# An arginine between tryptophans: antibody recognition of a DUF1932 protein

An arginine flanked by two tryptophans marks this site on a DUF1932 domain-containing protein from Streptomyces goshikiensis. It places a positive charge beside broad aromatic faces on a mostly helical surface, and the binder that meets it is an antibody Fv. All structures and binding effects described here are computed, and none is measured.

Target sequence: MLGTQAMASSILSDPGYLPSVAARAWRWAPEMKDIAETLRAAGLPADMAEAAVAVMSRWEGDKDQYDLELTDVLSHLRSQSD

Starting Fv: VH: QVQLVQSGAEVKKPGASVKVSCKASGYTFTSHGIVWVRQAPGQGLEWMGDLYVRRNEAFYSENFKGRVTMTRDTSTSTVYMELSSLRSEDTAVYYCARRLPFLELYDHWGQGTLVTVSS VL: DIQMTQSPSSLSASVGDRVTITCQASQDIHYELSWYQQKPGKAPKLLIYYADNLEDGVPSRFSGSGSGQDYTLTISSLQPEDFATYYCLQTLRLPATFGQGTKLEIK

Folding the sequences together gives this model.
Amino acid sequence: MLGTQAMASSILSDPGYLPSVAARAWRWAPEMKDIAETLRAAGLPADMAEAAVAVMSRWEGDKDQYDLELTDVLSHLRSQSD
Amino acid sequence: QVQLVQSGAEVKKPGASVKVSCKASGYTFTSHGIVWVRQAPGQGLEWMGDLYVRRNEAFYSENFKGRVTMTRDTSTSTVYMELSSLRSEDTAVYYCARRLPFLELYDHWGQGTLVTVSS
Amino acid sequence: DIQMTQSPSSLSASVGDRVTITCQASQDIHYELSWYQQKPGKAPKLLIYYADNLEDGVPSRFSGSGSGQDYTLTISSLQPEDFATYYCLQTLRLPATFGQGTKLEIK
């Protein structure tokens, strides 16, 4: 309990955490797509799953790049079509 | 109850191939990944690769790239690991393990399959 | 690849002792570390995930801690059934990599 809270607090203050999430997103996107497809097939809302896929897809180019700056990975979330 | 039951021990000569099976039961087969881990006699654990079961796609450790293929058969709820061009240092116990989705945690393991490579 | 170095490689301890096993990663692994126990002739068993979360059914004498590159497994009061080899596993970067193992012998 105490150690988990201490680590959660450290993550929020760690500018390197979000870049590590971006570097790993390629590992999660296929399974999130599977969840979205299952929800749609069942007639259930898939909105949250689809949003997660969209975010993870914007980080495809960041695959295994653990040393990117926070500002770089955030800029990759900005829509290219905006 | 989740179970992973592996095929029996194999004795192979150098240069041959081996195909180890891992039959899953007690859960929805395509809802989880399957990883393969091996352990040479008296040695530690070595990660070999991760099969994304539903998509039948795998990520392989570079140490085995080109020699290992991981596949599955959804009709029998079975995954396979094939290792080719066997050498004596491939003598090991080969484990399959169930990987939680999104979490790289291996919560259930097969009993292991001993593969012996000798002349 | 991320290298995991466990310390010690082996140790002997008495029932009731507090035992500490450490893993050092070659780079920051952001709590993506788990601990496995393996008894002779058996498959590994998950003990701890995300550095400090105890898997269901694992005795409370086991605990994990750490951050960054340095992680620790502690057994607060060693029991005879804790004779085993312990492995850490980093899962931040694929390929996932195990430490070399720590063999714990009970005196």

Numbering is sequential along each chain, not by an antibody scheme. Binder residues are marked heavy or light, and all others belong to the target. Each variant is compared with the parent sequence, the best design up to that point.

The arginine is target R27, between W26 and W28. At the start, light CDR3 lies across R24, W26, R27 and Y66, while heavy F102 rests against W28, E31, M32 and I35. Heavy R54 and R55 pair with the target's acidic D34 and E37.

## The CDR3 loops and the light framework

Heavy R99->S comes out level with the parent sequence in the prediction and is not kept. The arginine forms a salt bridge with target E31, whereas serine finds no lasting partner. The binder shifts and heavy D50 pairs with target R27, which may offset the loss.

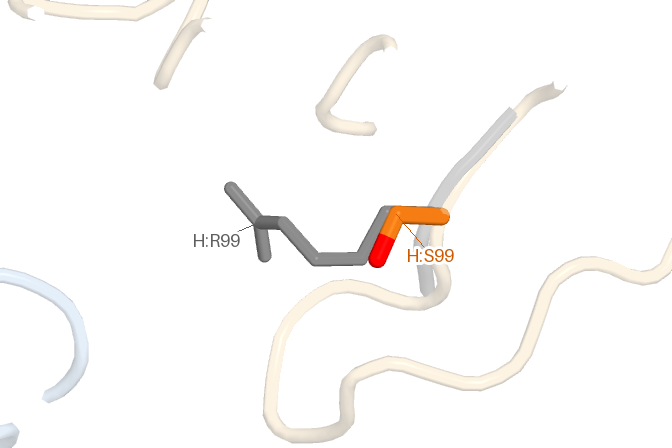
Heavy R99->S, with the old binder laid onto the new pose, the old side chain gray and the new orange; target residues, blue in close-ups, are too distant to appear. Dashes in these pictures mark polar contacts in a single prediction; some don't hold up in repeat predictions, and the text doesn't count them.

Light L92->F comes out ahead in the prediction and is carried forward. Leucine touches target R24 and Y66, with backbone hydrogen bonds to R27 and Y66. In a shifted pose, phenylalanine lies against Y17 and S20, and its backbone bonds to S20. The broader ring plausibly suits this partly aromatic surface, although heavy Y52 also moves from target E31 onto W26 and R27, so the benefit may not be wholly local.

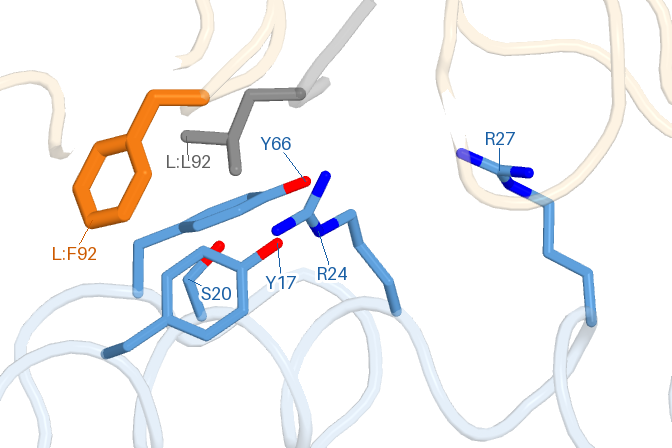
Light L92->F with target Y17, S20, R24, R27 and Y66.

For light Y49->G, the prediction is essentially unchanged, and the parent sequence stays. This framework tyrosine only grazes target L2, and glycine makes no steady contact, so the ring seems to add little to the interface.

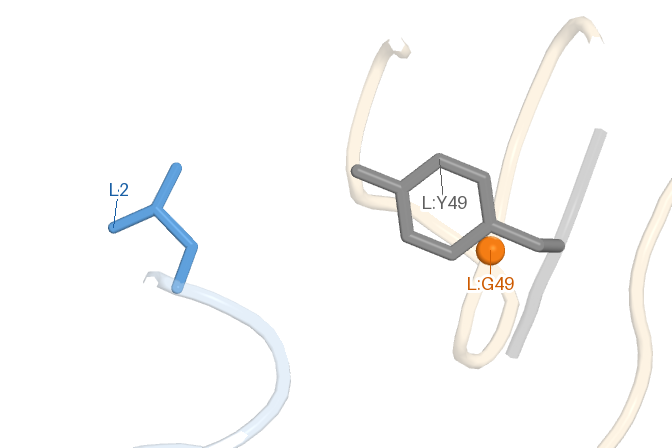
Light Y49->G beside target L2.

Heavy R99->M falls behind in the prediction and is dropped. In the current pose the arginine sits near the like charge of target R27, which neutral methionine merely brushes. Removing that repulsion might be expected to help, but heavy F102 loses target M7 and heavy E104 loses its hydrogen bond to target W28. Since serine is tolerated in the starting design, the cost may lie in these rearrangements more than in the missing charge.

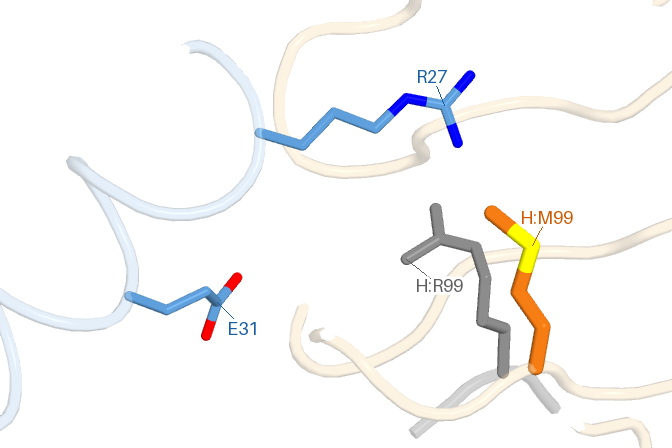
Heavy R99->M with target R27 and E31.

## Heavy CDR3 and its partners around target W28 and E31

Combining heavy P101->S, heavy L105->P and light H30->Y puts the variant far behind in the prediction, and none is kept. In the parent sequence, heavy P101 touches target E31, heavy L105 has no stable contact, and light H30 meets target D14, G16 and Y17. The variant cannot be placed reliably on the target. Removing one proline and adding another could reshape heavy CDR3, but no single change can be blamed.

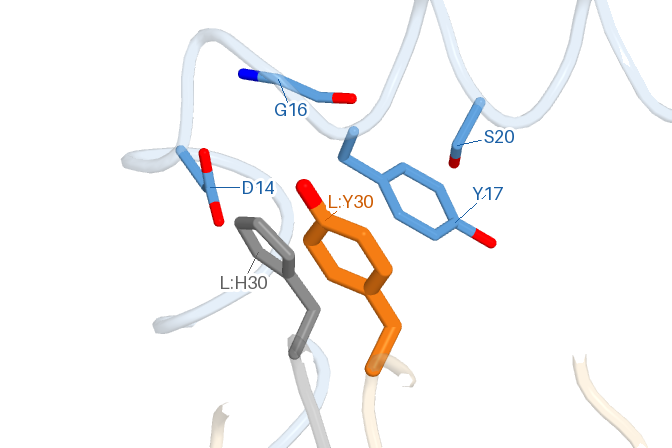
Light H30->Y with target D14, G16, Y17 and S20.

Heavy F102->L with light F92->H comes out behind in the prediction, so both phenylalanines remain. As the pose shifts, leucine keeps target W28, E31, M32 and I35 but misses G3 and M7. Histidine holds target S20 and lets go of Y17. Both changes reduce nonpolar surface, and either could be responsible.

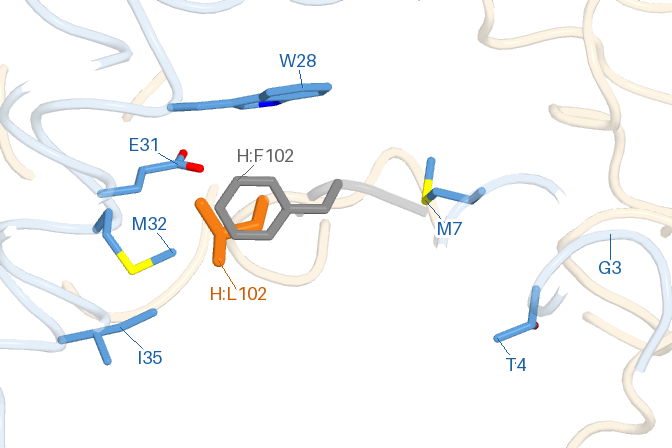
Heavy F102->L with target G3, M7, W28, E31, M32 and I35.

Heavy P101->H trails the parent sequence in the prediction and is set aside. Histidine touches target E31 just as proline does, but heavy F102 loses target I35 and light F92 loses target Y17. The cost therefore appears indirect, through looser packing elsewhere.

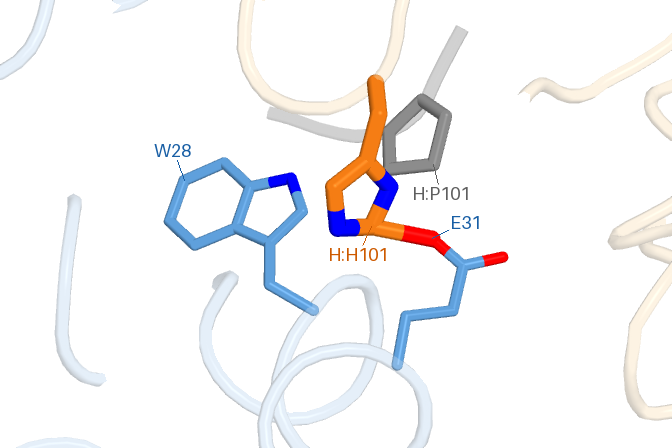
Heavy P101->H with target W28 and E31.

With heavy E104->P and light R93->L, the variant lands far behind in the prediction and is discarded. The glutamate forms a salt bridge with target R27 and a hydrogen bond to W28, while the arginine lies on target Y66 and pairs with D67. Neither replacement can supply such polar interactions, and proline may also distort the loop. No dependable pose emerges, so these explanations remain inferences.

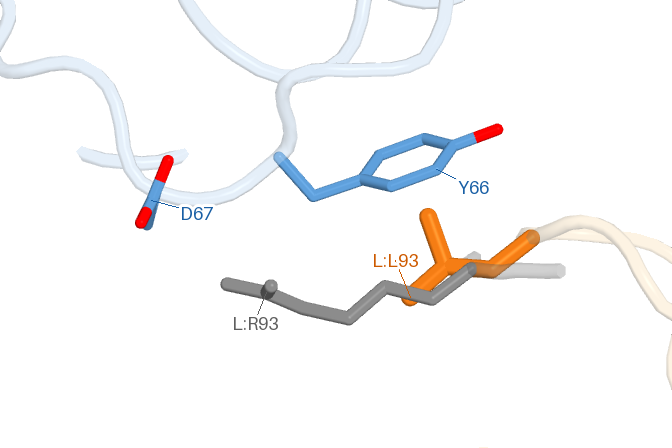
Light R93->L with target Y66 and D67.

Heavy Y52->R together with heavy F102->M moves ahead in the prediction, and both enter the parent sequence. Where tyrosine leans on target W26 and R27, arginine bonds to the W26 backbone and extends along P30 and E31. Methionine retains target W28, E31 and M32 and adds a backbone hydrogen bond to E31, giving up G3, M7 and I35. The pose shifts, pairing heavy R54 with target E37 and taking heavy R99 away from target R27. Better charge matching may explain the gain, which belongs to the changes jointly.

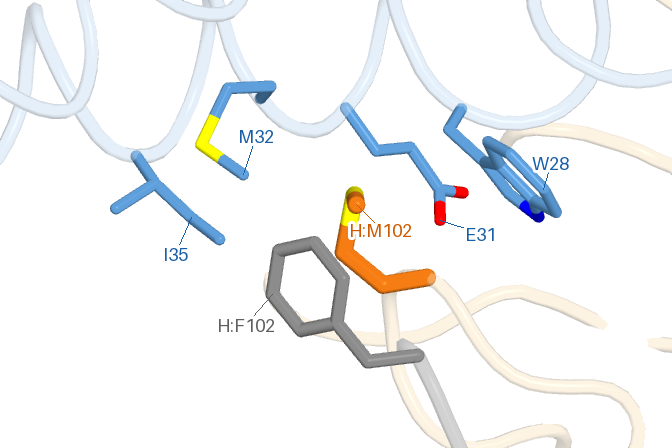
Heavy F102->M with target W28, E31, M32 and I35, the old binder laid onto the new pose.

Heavy M102->F plus light H30->I ties with the parent sequence in the prediction, and neither is adopted. The restored ring regains target I35, and isoleucine reaches target Y17, where histidine now has no steady partner. These added contacts bring no evident advantage.

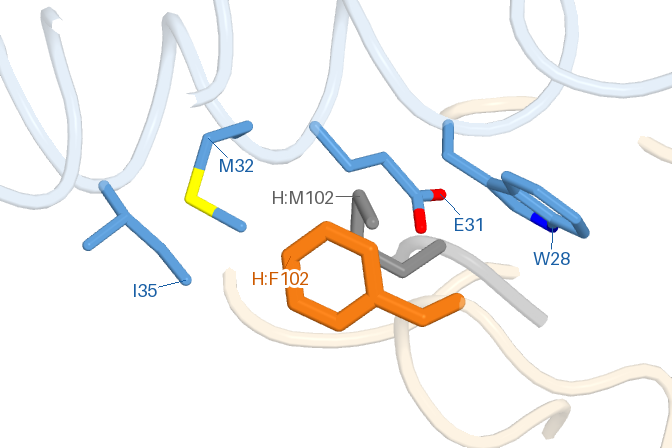
Heavy M102->F with target W28, E31, M32 and I35.

## Heavy CDR2 and the acidic helix face

Heavy R55->Y comes out behind in the prediction, and arginine stays. Tyrosine preserves the contact with target P30 and the hydrogen bond to its backbone, and avoids the like charge of K33. However, it replaces the salt bridge to D34 with packing and a hydrogen bond. The charge pair seems to be worth more than relief from the nearby lysine.

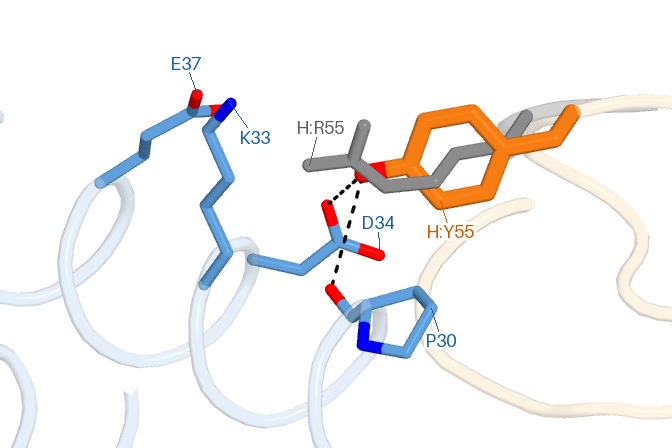
Heavy R55->Y with target P30, K33, D34 and E37.

## The light loops and their surroundings

Light L94->F leaves the prediction about where it is, so the parent sequence stands. Both side chains rest on target W26 and R27, suggesting that either an aliphatic or an aromatic group can cover this patch.

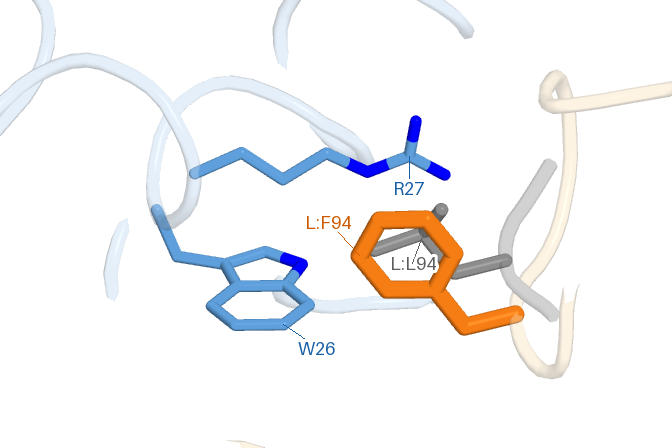
Light L94->F with target W26 and R27.

Pairing light H30->Y with light L94->V gives a level prediction, and neither is carried forward. Tyrosine spreads over target D14, G16 and Y17, and the neighbouring light Y31 gains target M7 and S10. Valine keeps leucine's partners, W26 and R27. The changes may each be neutral, or their effects may cancel.

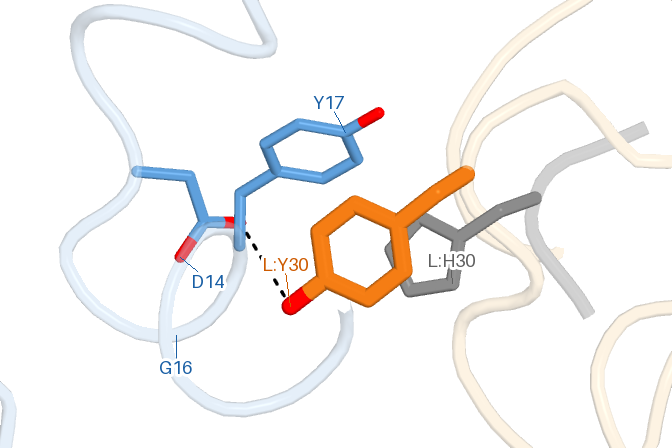
Light H30->Y with target D14, G16 and Y17.

Light H30->K puts the variant ahead in the prediction and is retained. In place of the unengaged histidine, lysine runs along target Y17 and S20 and forms a salt bridge with D14. Light Y31 again gains target M7 and S10. Because the level tyrosine variant shares those gains, and both it and the isoleucine variant reach Y17, the charge pair is the likeliest source of the advantage.

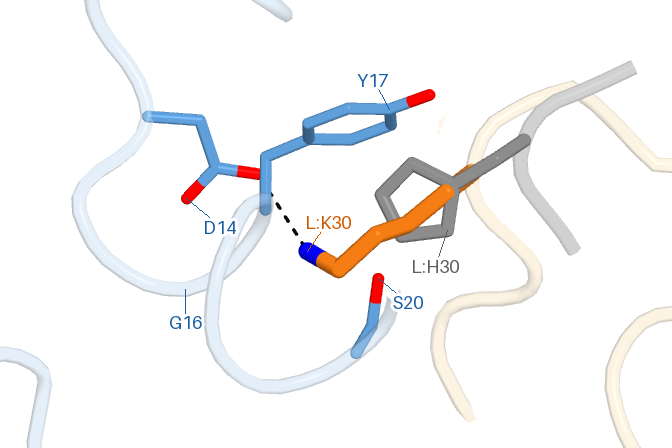
Light H30->K with target D14, G16, Y17 and S20.

Heavy P101->R, light D52->L and light L94->F together come out ahead in the prediction, and all join the parent sequence. Proline by now only skims target E31, whereas arginine lies along E31 and I35. Leucine gives up aspartate's hydrogen bond to the target G3 backbone, but still touches G3 and adds the nonpolar M7. Phenylalanine keeps target W26 and R27. Its level result alone points toward the other changes, whose shares cannot be separated.

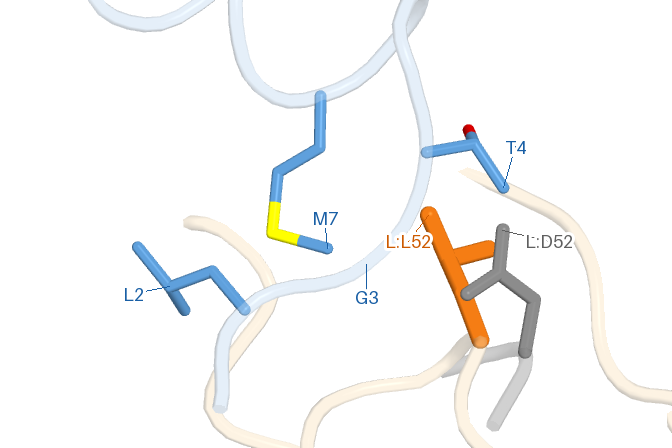
Light D52->L with target L2, G3, T4 and M7.

With light Y50->F, the prediction holds even and tyrosine stays. Removing the hydroxyl turns a glancing touch on target M7 into closer packing, apparently too small a difference to matter.

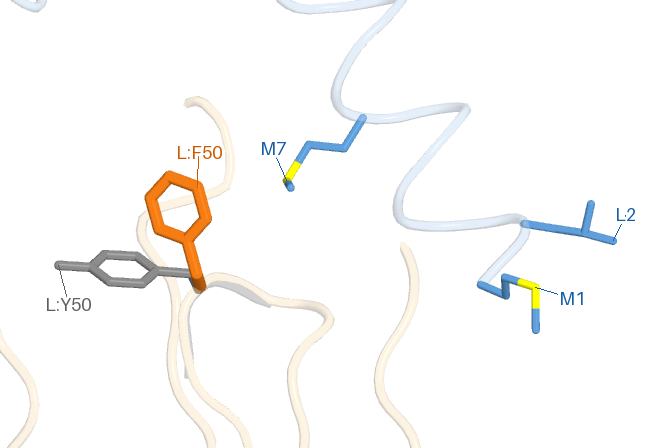
Light Y50->F with target M1, L2 and M7.

## The whole interface

The best design carries heavy Y52->R, P101->R and F102->M, with light H30->K, D52->L, L92->F and L94->F. It comes out far ahead of the starting Fv in the prediction, and its interface is modelled with confidence.

Final Fv: VH: QVQLVQSGAEVKKPGASVKVSCKASGYTFTSHGIVWVRQAPGQGLEWMGDLRVRRNEAFYSENFKGRVTMTRDTSTSTVYMELSSLRSEDTAVYYCARRLRMLELYDHWGQGTLVTVSS VL: DIQMTQSPSSLSASVGDRVTITCQASQDIKYELSWYQQKPGKAPKLLIYYALNLEDGVPSRFSGSGSGQDYTLTISSLQPEDFATYYCLQTFRFPATFGQGTKLEIK

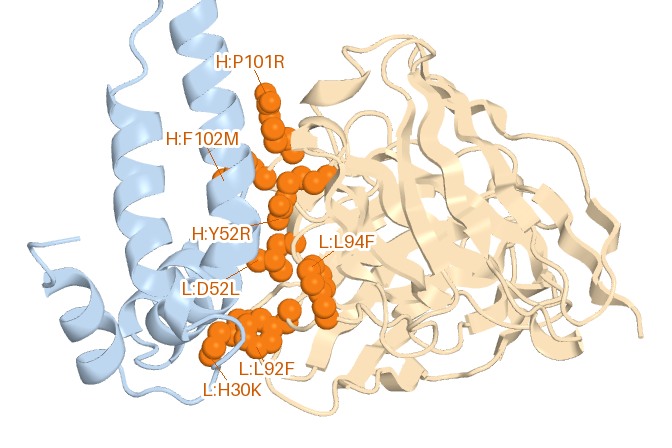
The final complex, with the target pale blue, the binder pale orange and side chains that differ from the start as orange spheres.

The predictions favor complementary charges around a nonpolar centre. Arginines at heavy 54 and 55 meet target D34 and E37, heavy R99 pairs with target E31, light K30 with target D14, and light E32 with target R24. Arginines at heavy 52 and 101 add packing along the target's helix, though neither is tested alone.

In the centre, the predictions favor methionine or phenylalanine at heavy 102 against target W28 and M32, and phenylalanine at light 92, which finally rests on target S20, R24 and Y66. Light 94 accepts several hydrophobic side chains and covers target W26 along with heavy F59, while the backbone of light 91 and 92 holds target R27.

The predictions count against trading the charge at heavy 55 for tyrosine, placing methionine at heavy 99 or histidine at heavy 101, and shrinking heavy 102 and light 92 together. They count most strongly against the combinations that put a new proline into heavy CDR3, one of which also removes salt bridges to the target.